Client: The target is a DUF4440 domain-containing protein from Strongyloidea: MSSSEDAKSILKPILDEYSKALDDGDCDKAAEFYHPDSVLITTGRRCVYGRDEIKKELMEFDEIMGKTTTELSEEHYRMTGDYVIFSADFETTTENVGVIRGAFTQIWKKFGEKYLIIHDMF

The starting binder is a nanobody, numbered sequentially along its chain: QVQLQESGGGLVQAGGSLRLSCAASGSISRINAMGWYRQAPGKQREFVAISFQSIENYAGSVKGRFTISRDNAKNTVYLQMNSLEPEDTAVYYCNVFDDFEFYWGQGTQVTVSA

Predicted starting complex, target first:
């Protein structure tokens, strides 16, 4: 198993790009980080399957929240084989609905030279 | 098209409580979010509270005093307003997000006397 520092060095640059796309409301770009067969699980037990439906969910969040700025804390990275498990607390300052706080866990998997989200829960 | 009917506003003394209601009707697809905004005379409309998915969030000025809730069977959102202050005086608007469209109610007046 790779160390937590090795996992972070691999995933953090990718996470930063993904997070910027979300904050910019660039849902086309943000959706590209999801595997075609990925799932998004939201609190309240909603499960969304597939990149296209996940993109629709991201678009809805963007419409509701408006422009956002997100800060992460309590970042934890764990790597096993081709998988990186990432969890963090978030604080998202939104244009429309105040400051939202929560936690999330993502599972990223390597496909060739790229890592893609296969499971996203928050 | 979704139509919104707010109720529950009125005049109350400082420290008192009110409960606002907003019922959505019409051509409803699936409501993603329901919330409350307010506008005091001469000020811009400001966020009060929202419920979307499992998330409930509040403006800092009302957190701890106001509670949002929903009855999904009735497509109705509520705002329980406790410990009211004169600064809470405003027209309160219901806002609903359904299938990428925002709908607004006509507003209900809340007046808090000192």
């Amino acid at each position: 198993m790779s160390s937590s520092e090795d996992a972070k060095s691999i995933l953090k640059p990718i996470l930063d790009e993904y997070s910027k796309a979300l904050d910019d409301g660039d849902c086309d770009k943000a959706a590209e980080f999801y595997h075609p067969d990925s799932v998004l699980i939201t609190t309240g037990r909603r499960c969304v399957y597939g990149r296209d439906e996940i993109k629709k969910e991201l678009m809805e969040f963007d419409e509701i929240m408006g422009k956002t700025t997100t800060e992460l804390s309590e970042e934890h990275y764990r790597m096993t084989g081709d998988y990186v498990i990432f969890s963090a607390d978030f604080e998202t300052t939104t244009e429309n609905v105040g400051v939202i706080r929560g936690a999330f866990t993502q599972i990223w998997k390597k496909f060739g030279e790229k890592y893609l989200i296969i499971h996203d829960m928050f | 098209q979704v139509q919104l009917q707010e109720s529950g506003g009125g005049l109350v003394q400082a420290g008192g409580s009110l409960r606002l209601s907003c019922a959505a009707s019409g051509s409803i697809s699936r409501i993603n979010a329901m919330g409350w905004y307010r506008q005091a005379p001469g000020k811009q409309r400001e966020f009060v509270a929202i419920s979307f998915q499992s998330i409930e969030n509040y403006a800092g000025s009302v957190k701890g005093r106001f509670t949002i809730s929903r009855d999904n069977a009735k497509n109705t959102v509520y705002l329980q307003m406790n410990s009211l202050e004169p600064e809470d005086t405003a027209v309160y608007y219901c806002n609903v997000f359904d299938d990428f469209e925002f709908y607004w109610g006509q507003g209900t007046q809340v007046t808090v006397s000192a």

Where does it sit?

Consultant: Against a helical stretch of the target from Lys56 to Met65, with neighbouring strands and loops around Thr42, Val97 and Phe122. All structures and outcomes here are computed, not measured. Each step mutates the parent sequence, meaning the best binder so far.

Client: First, threonine in place of Ser54 and aspartate in place of Asn57. These CDR2 residues hydrogen-bond to the target backbone, Ser54 at Thr43 and Asn57 at Val97 and Val99. Tighter, looser or the same?

Consultant: Far looser, by prediction, with no reliable pose. Aspartate lacks asparagine's side-chain hydrogen-bond donor, which may matter, but either mutation could be responsible.

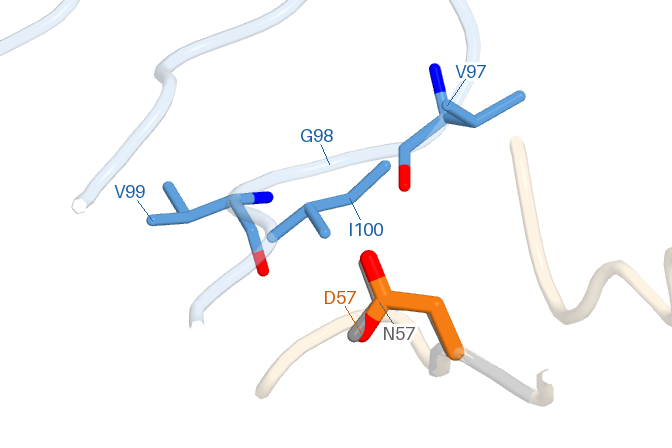
Aspartate (orange) in place of Asn57 (gray), overlaid on the parent pose beside target Val97 to Ile100 (blue). Each close-up shows one of several predicted models, with close polar atoms joined by dashes; the description keeps to bonds found in a majority of the models.

Client: Does proline in place of Phe97, which rests on target Glu60, Glu63 and Ile64 from CDR3, make a weaker binder?

Consultant: Yes, a much weaker one in the model, without a dependable placement. Proline probably sacrifices the ring's broad contact and constrains the loop.

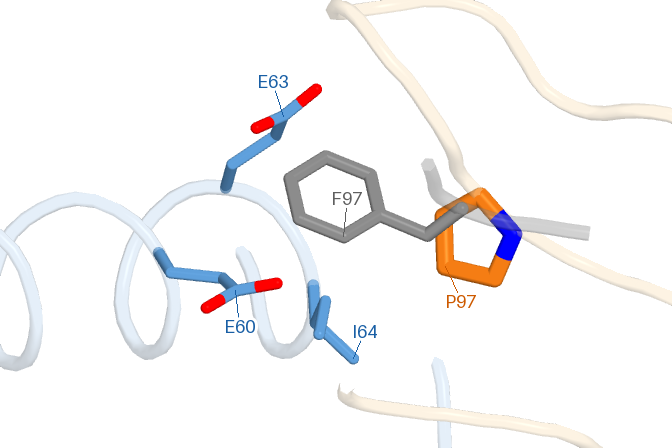
Proline in place of Phe97, with target Glu60, Glu63 and Ile64.

Client: Suppose CDR3 acquires isoleucine in place of Phe100, which lies along target Lys56, Met59 and Glu60, and tyrosine in place of Phe102, which meets Glu63. Which way does binding move?

Consultant: Sharply downward, the predictions say, and no clear pose emerges. Branched isoleucine may fit the helix poorly, though the added hydroxyl could also contribute.

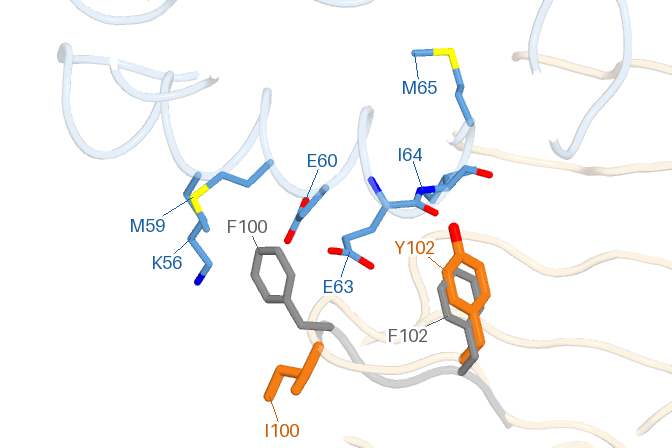
Isoleucine and tyrosine in place of Phe100 and Phe102, overlaid on the parent pose along target Lys56 to Met65.

Client: CDR1's Asn32 hydrogen-bonds to target Glu60, and CDR2's Phe52 nestles against target Ile64, Met65 and Ile100. With alanine in place of Asn32 and tryptophan in place of Phe52, is binding better?

Consultant: Not better; predicted about unchanged, so the parent stays. The pose differs, though: Ala32 makes no lasting contact, and Trp52 lies on target Val97, Gly98 and Val99. The larger ring may not fit the original patch.

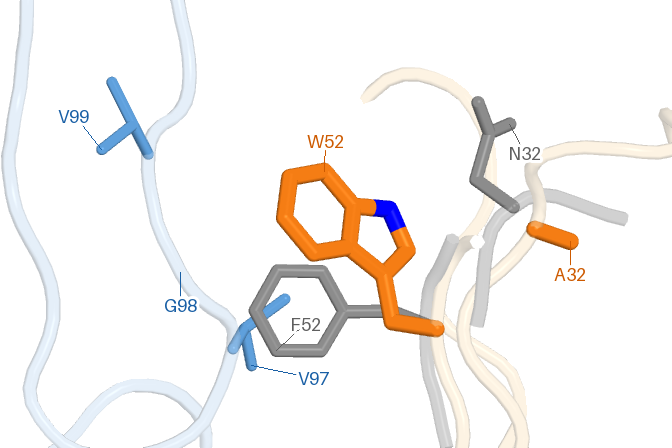
Tryptophan and alanine in place of Phe52 and Asn32, with the old binder overlaid on the new pose near target Val97 to Val99.

Client: After phenylalanine in place of Ser54, by target Thr43, and arginine in place of Phe102, by target Glu63, how well does it bind?

Consultant: Less well, in the model. Phe54 reaches target Thr42, Arg45 and Phe122 but loses the hydrogen bond, while Arg102 only grazes Asn96. The new packing apparently cannot cover the losses.

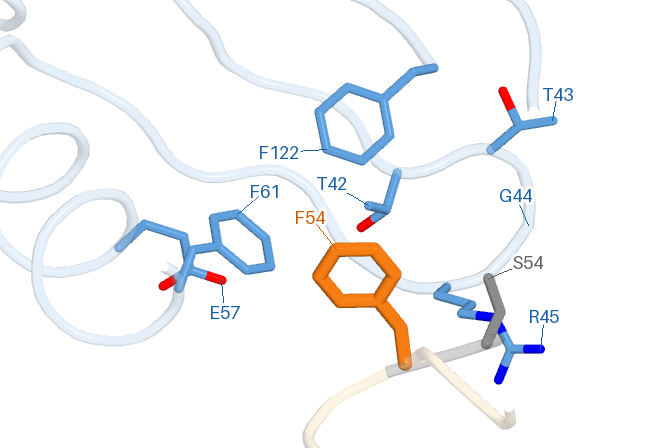
Phenylalanine in place of Ser54, near target Thr42, Arg45 and Phe122.

Client: Your verdict on histidine in place of Asn32 and methionine in place of Asn57, which hydrogen-bond to target Glu60 and the Val97 and Val99 backbone, respectively?

Consultant: Predicted far looser, with no settled pose. Methionine cannot reproduce those backbone bonds, a plausible cause, although histidine is not cleared.

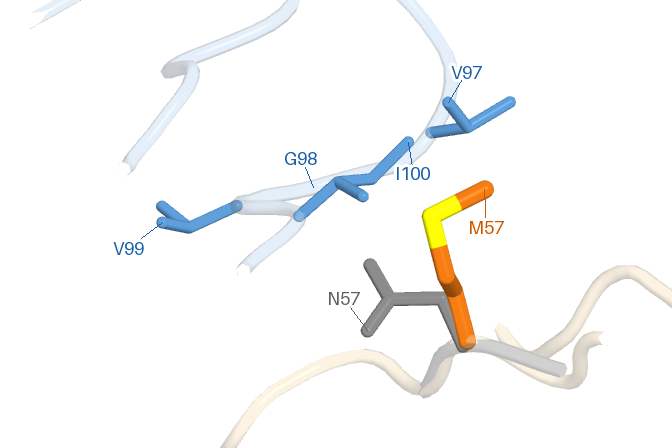
Methionine in place of Asn57, overlaid on the parent pose beside target Val97 to Ile100.

Client: Is it weaker with serine in place of CDR2's Ile50, which touches target Val97, and arginine in place of Phe102, next to Glu63?

Consultant: Yes, far weaker as computed, and the placement is uncertain. Serine gives up a hydrophobic contact, but Arg102 is now in two unfavorable pairs, so blame is unclear.

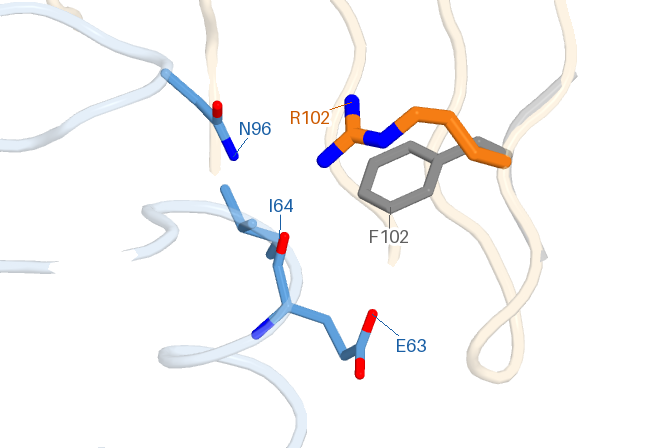
Arginine in place of Phe102, overlaid on the parent pose near target Glu63, Ile64 and Asn96.

Client: Where would binding go with isoleucine in place of Phe52, on the target's Ile64 patch, and methionine in place of Phe100, along its helix?

Consultant: Steeply downward, by prediction, without a convincing pose. Both remain hydrophobic, so shape may matter at one position or both.

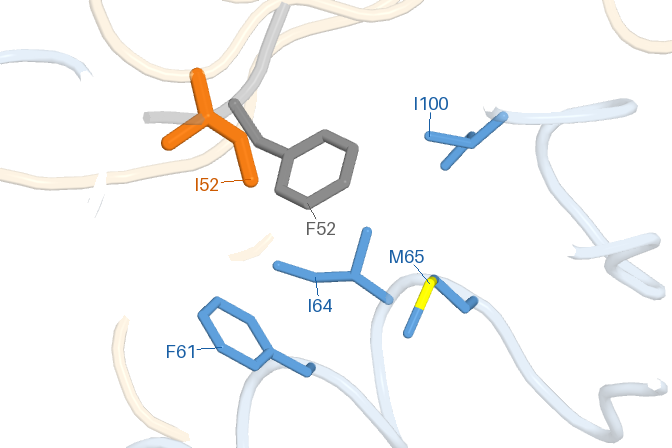
Isoleucine in place of Phe52, overlaid on the parent pose among target Phe61, Ile64, Met65 and Ile100.

Client: Is binding better with lysine in place of Ser54, at target Thr43, and leucine in place of Phe100, at Lys56, Met59 and Glu60?

Consultant: No, it is predicted much worse, with no trustworthy pose. Lysine would bring positive charge near target Arg45, and leucine covers less surface; either might hurt.

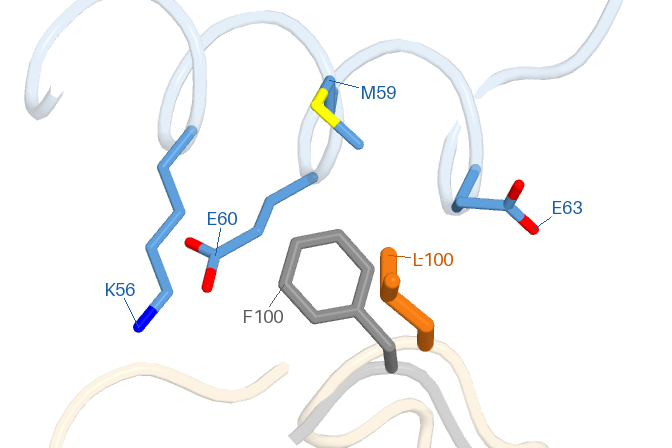
Leucine in place of Phe100, overlaid on the parent pose near target Lys56, Met59 and Glu60.

Client: CDR1's Arg30 sits near the like-charged target Arg46. How does the binder fare with lysine in place of Arg30?

Consultant: Far worse in the model, which cannot place it reliably. The charge is conserved, and the contacts don't explain the drop.

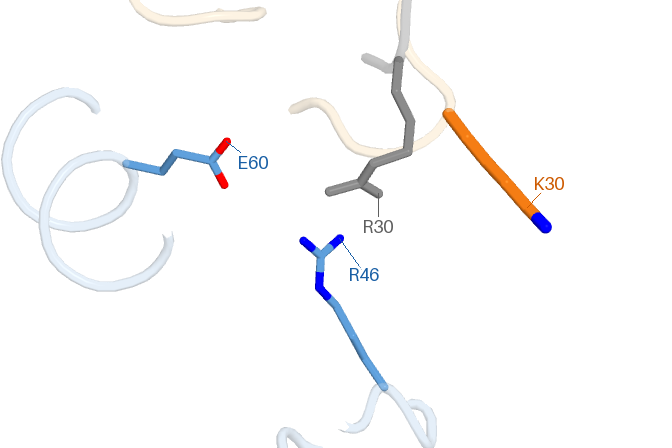
Lysine in place of Arg30, overlaid on the parent pose near target Arg46 and Glu60.

Client: Now alanine in place of Asn32, the partner of target Glu60, and valine in place of CDR3's Asp98, which has no regular contact. Tighter, looser or the same?

Consultant: Predicted tighter, and both mutations enter the parent sequence. Ala32 only brushes Glu60 and Val98 stays out of contact, while binder Phe52 and Gln53 trade some partners. Removing a negative charge near an acidic helix may help, but neither mutation is isolated.

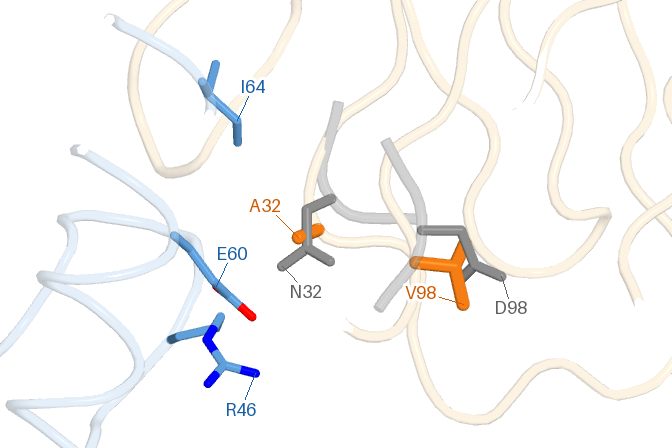
Alanine and valine in place of Asn32 and Asp98, with target Arg46, Glu60 and Ile64.

Client: Does methionine in place of Phe100, now lying on target Met59 and Glu60, weaken it?

Consultant: Not weaker, just about equivalent as computed, so Phe100 stays. Methionine keeps both contacts and adds Glu63, while binder Gln53 loses its bond to target Glu57. A flexible chain seems adequate, casting suspicion on Ile52 in the earlier pair, albeit in another parent.

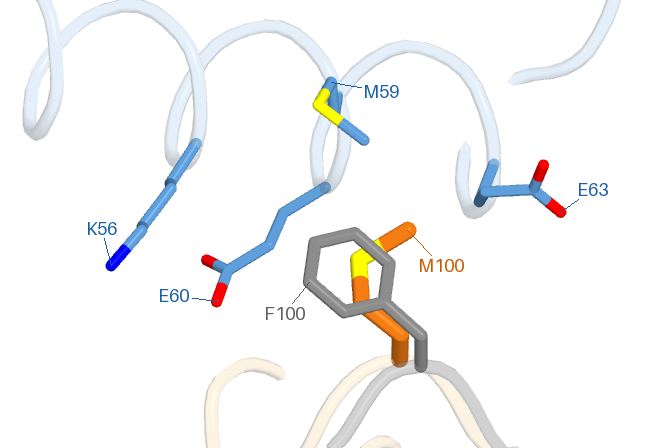
Methionine in place of Phe100, with target Met59, Glu60 and Glu63.

Client: Suppose we take serine in place of CDR1's Ala33, against target Ile64, and asparagine in place of Ser54, now only skimming Thr42, Thr43, Arg45 and Phe122. Which direction?

Consultant: Upward, the model says, and both are kept. Ser33 still touches Ile64; Asn54 rests on Thr42 and hydrogen-bonds to the backbone of Thr43 and Phe122. The amide's extra reach is a likely reason, though serine may contribute.

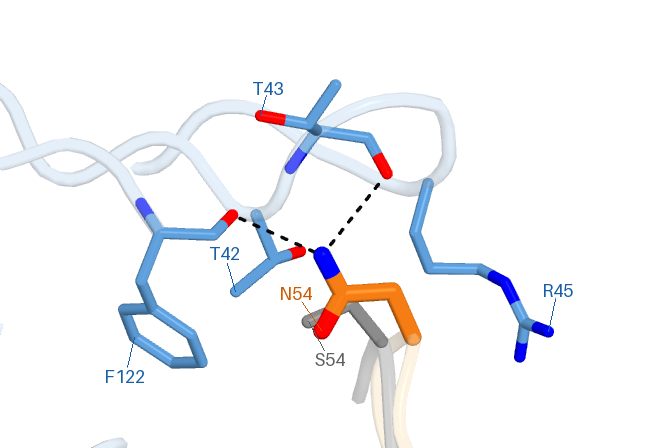
Asparagine in place of Ser54, with target Thr42, Thr43, Arg45 and Phe122.

Client: Arg30 now touches target Arg46 and forms a salt bridge with Glu60, while Phe52 contacts target Phe61, Ile64, Met65 and Ile100. Is binding better with glutamate in place of Arg30 and serine in place of Phe52?

Consultant: No, predicted far worse. The pose changes, Glu30 loses contact, and Ser52 hydrogen-bonds to target Val97's backbone. Losing both the bridge and the hydrophobic anchor probably explains it.

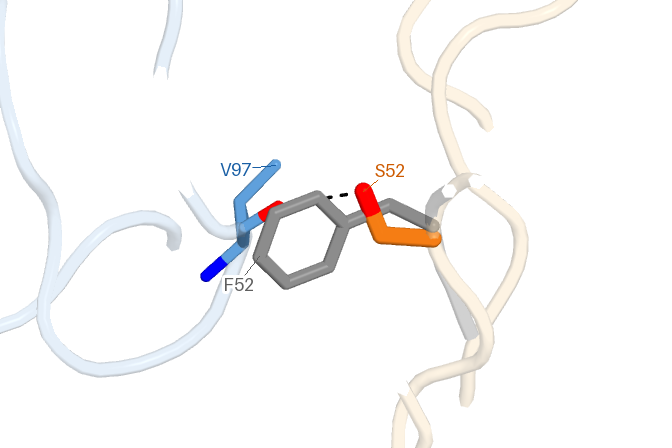
Serine in place of Phe52, with the old binder overlaid on the new pose near target Val97.

Client: How well does it bind with leucine in place of Phe52, on that same patch, and isoleucine in place of Asn54, which bonds to the target backbone?

Consultant: Much less well, by prediction. Leu52 retains only Ile64 from the patch, adding a backbone bond to target Arg45. Ile54 meets Thr42, Phe61 and Phe122 without hydrogen bonds. A new salt bridge from binder Glu56 to Arg45 apparently cannot compensate.

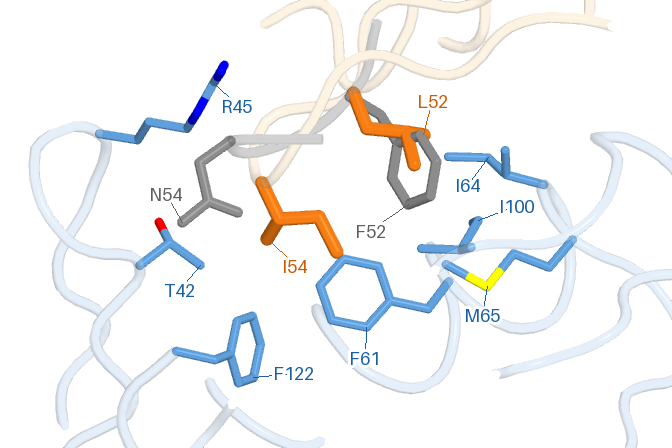
Leucine and isoleucine in place of Phe52 and Asn54, with target Thr42, Phe61, Ile64 and Phe122.

Client: Your verdict on phenylalanine in place of Arg30, which bridges to target Glu60, and tyrosine in place of Phe97, on Glu60, Glu63 and Ile64?

Consultant: Far looser, as modelled. Tyr97 keeps those contacts, but Phe30 touches only Arg46, and binder Gln53 loses two hydrogen bonds. The missing salt bridge is a suspect, though unproven.

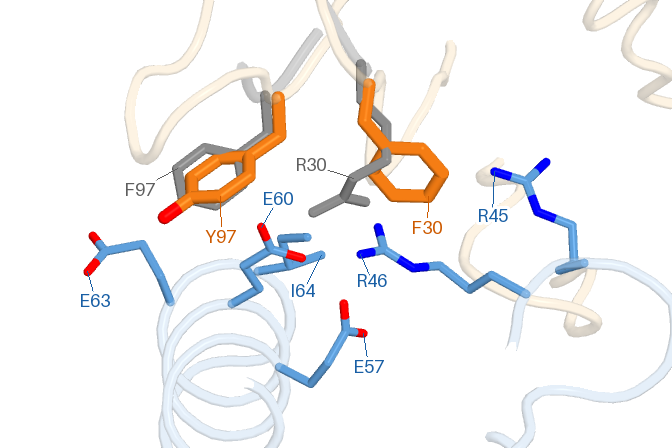
Tyrosine and phenylalanine in place of Phe97 and Arg30, with target Arg46, Glu60, Glu63 and Ile64.

Client: CDR2's Gln53 hydrogen-bonds to target Thr42 and Glu57, and Asn57 to the Val97 and Val99 backbone. Do alanine in place of Gln53 and tyrosine in place of Asn57 weaken binding?

Consultant: Yes, greatly, by prediction, leaving no credible pose. Both amides disappear, and tyrosine may crowd the target backbone.

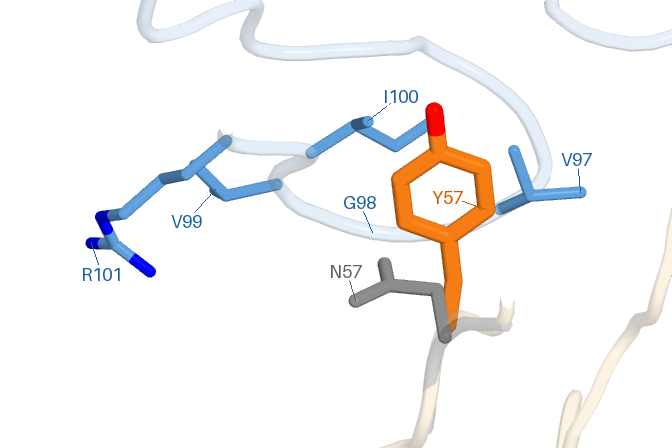
Tyrosine in place of Asn57, overlaid on the parent pose beside target Val97 to Arg101.

Client: And with only alanine in place of Gln53, which also touches target Phe61, where would binding move?

Consultant: Upward, as computed, and the mutation is kept. Ala53 fits against target Thr42, Phe61 and Phe122, retaining a backbone bond to Arg45. A small nonpolar group apparently suits this aromatic corner, which implicates Tyr57 in the previous step.

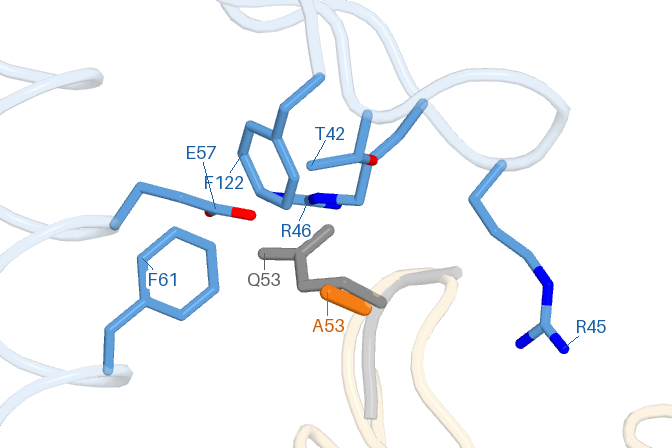
Alanine in place of Gln53, with target Thr42, Arg45, Phe61 and Phe122.

Client: Is binding better with histidine in place of Phe52, against target Phe61, Ile64, Met65 and Ile100?

Consultant: No, predicted far worse. The binder repositions, and His52 hydrogen-bonds to target Val97's backbone. A polar ring seems ill suited to that hydrophobic patch.

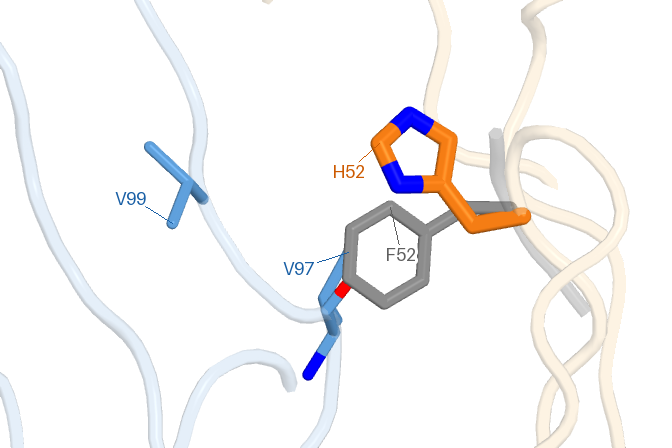
Histidine in place of Phe52, with the old binder overlaid on the new pose near target Val97 and Val99.

Client: Which design is best overall?

Consultant: The one carrying Ala32, Ser33, Ala53, Asn54 and Val98, predicted to bind far better than the start, with a confidently modelled interface: QVQLQESGGGLVQAGGSLRLSCAASGSISRIASMGWYRQAPGKQREFVAISFANIENYAGSVKGRFTISRDNAKNTVYLQMNSLEPEDTAVYYCNVFVDFEFYWGQGTQVTVSA

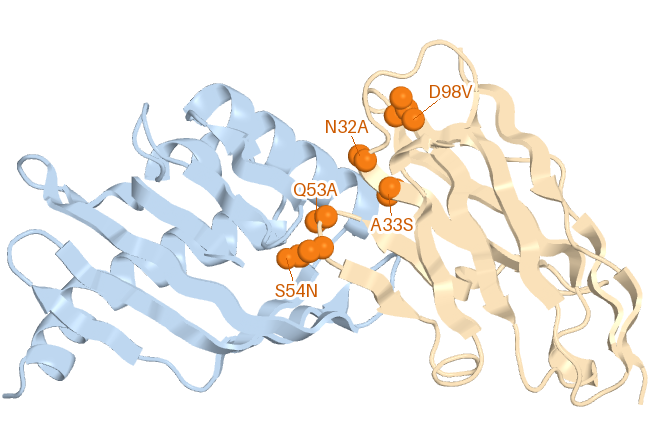
The final complex, target pale blue and binder pale orange, with mutated side chains as orange spheres.

Client: What does this target want from a binder?

Consultant: The predictions favor phenylalanine at binder position 52, covering the hydrophobic patch, followed by a small alanine at 53. They favor asparagines at 54 and 57 for bonding to the target backbone, and arginine at 30 to reach target Glu60. Along the helix, they favor phenylalanine at 97 and phenylalanine or methionine at 100, while binder Phe47 and Ile50 cover target Val97.

They argue against smaller or polar residues at 52, proline at 97, and replacing Arg30 even with lysine. Replacing Asn57 or putting bulky hydrophobes at 54 also looks unfavorable, though that evidence comes only from paired mutations.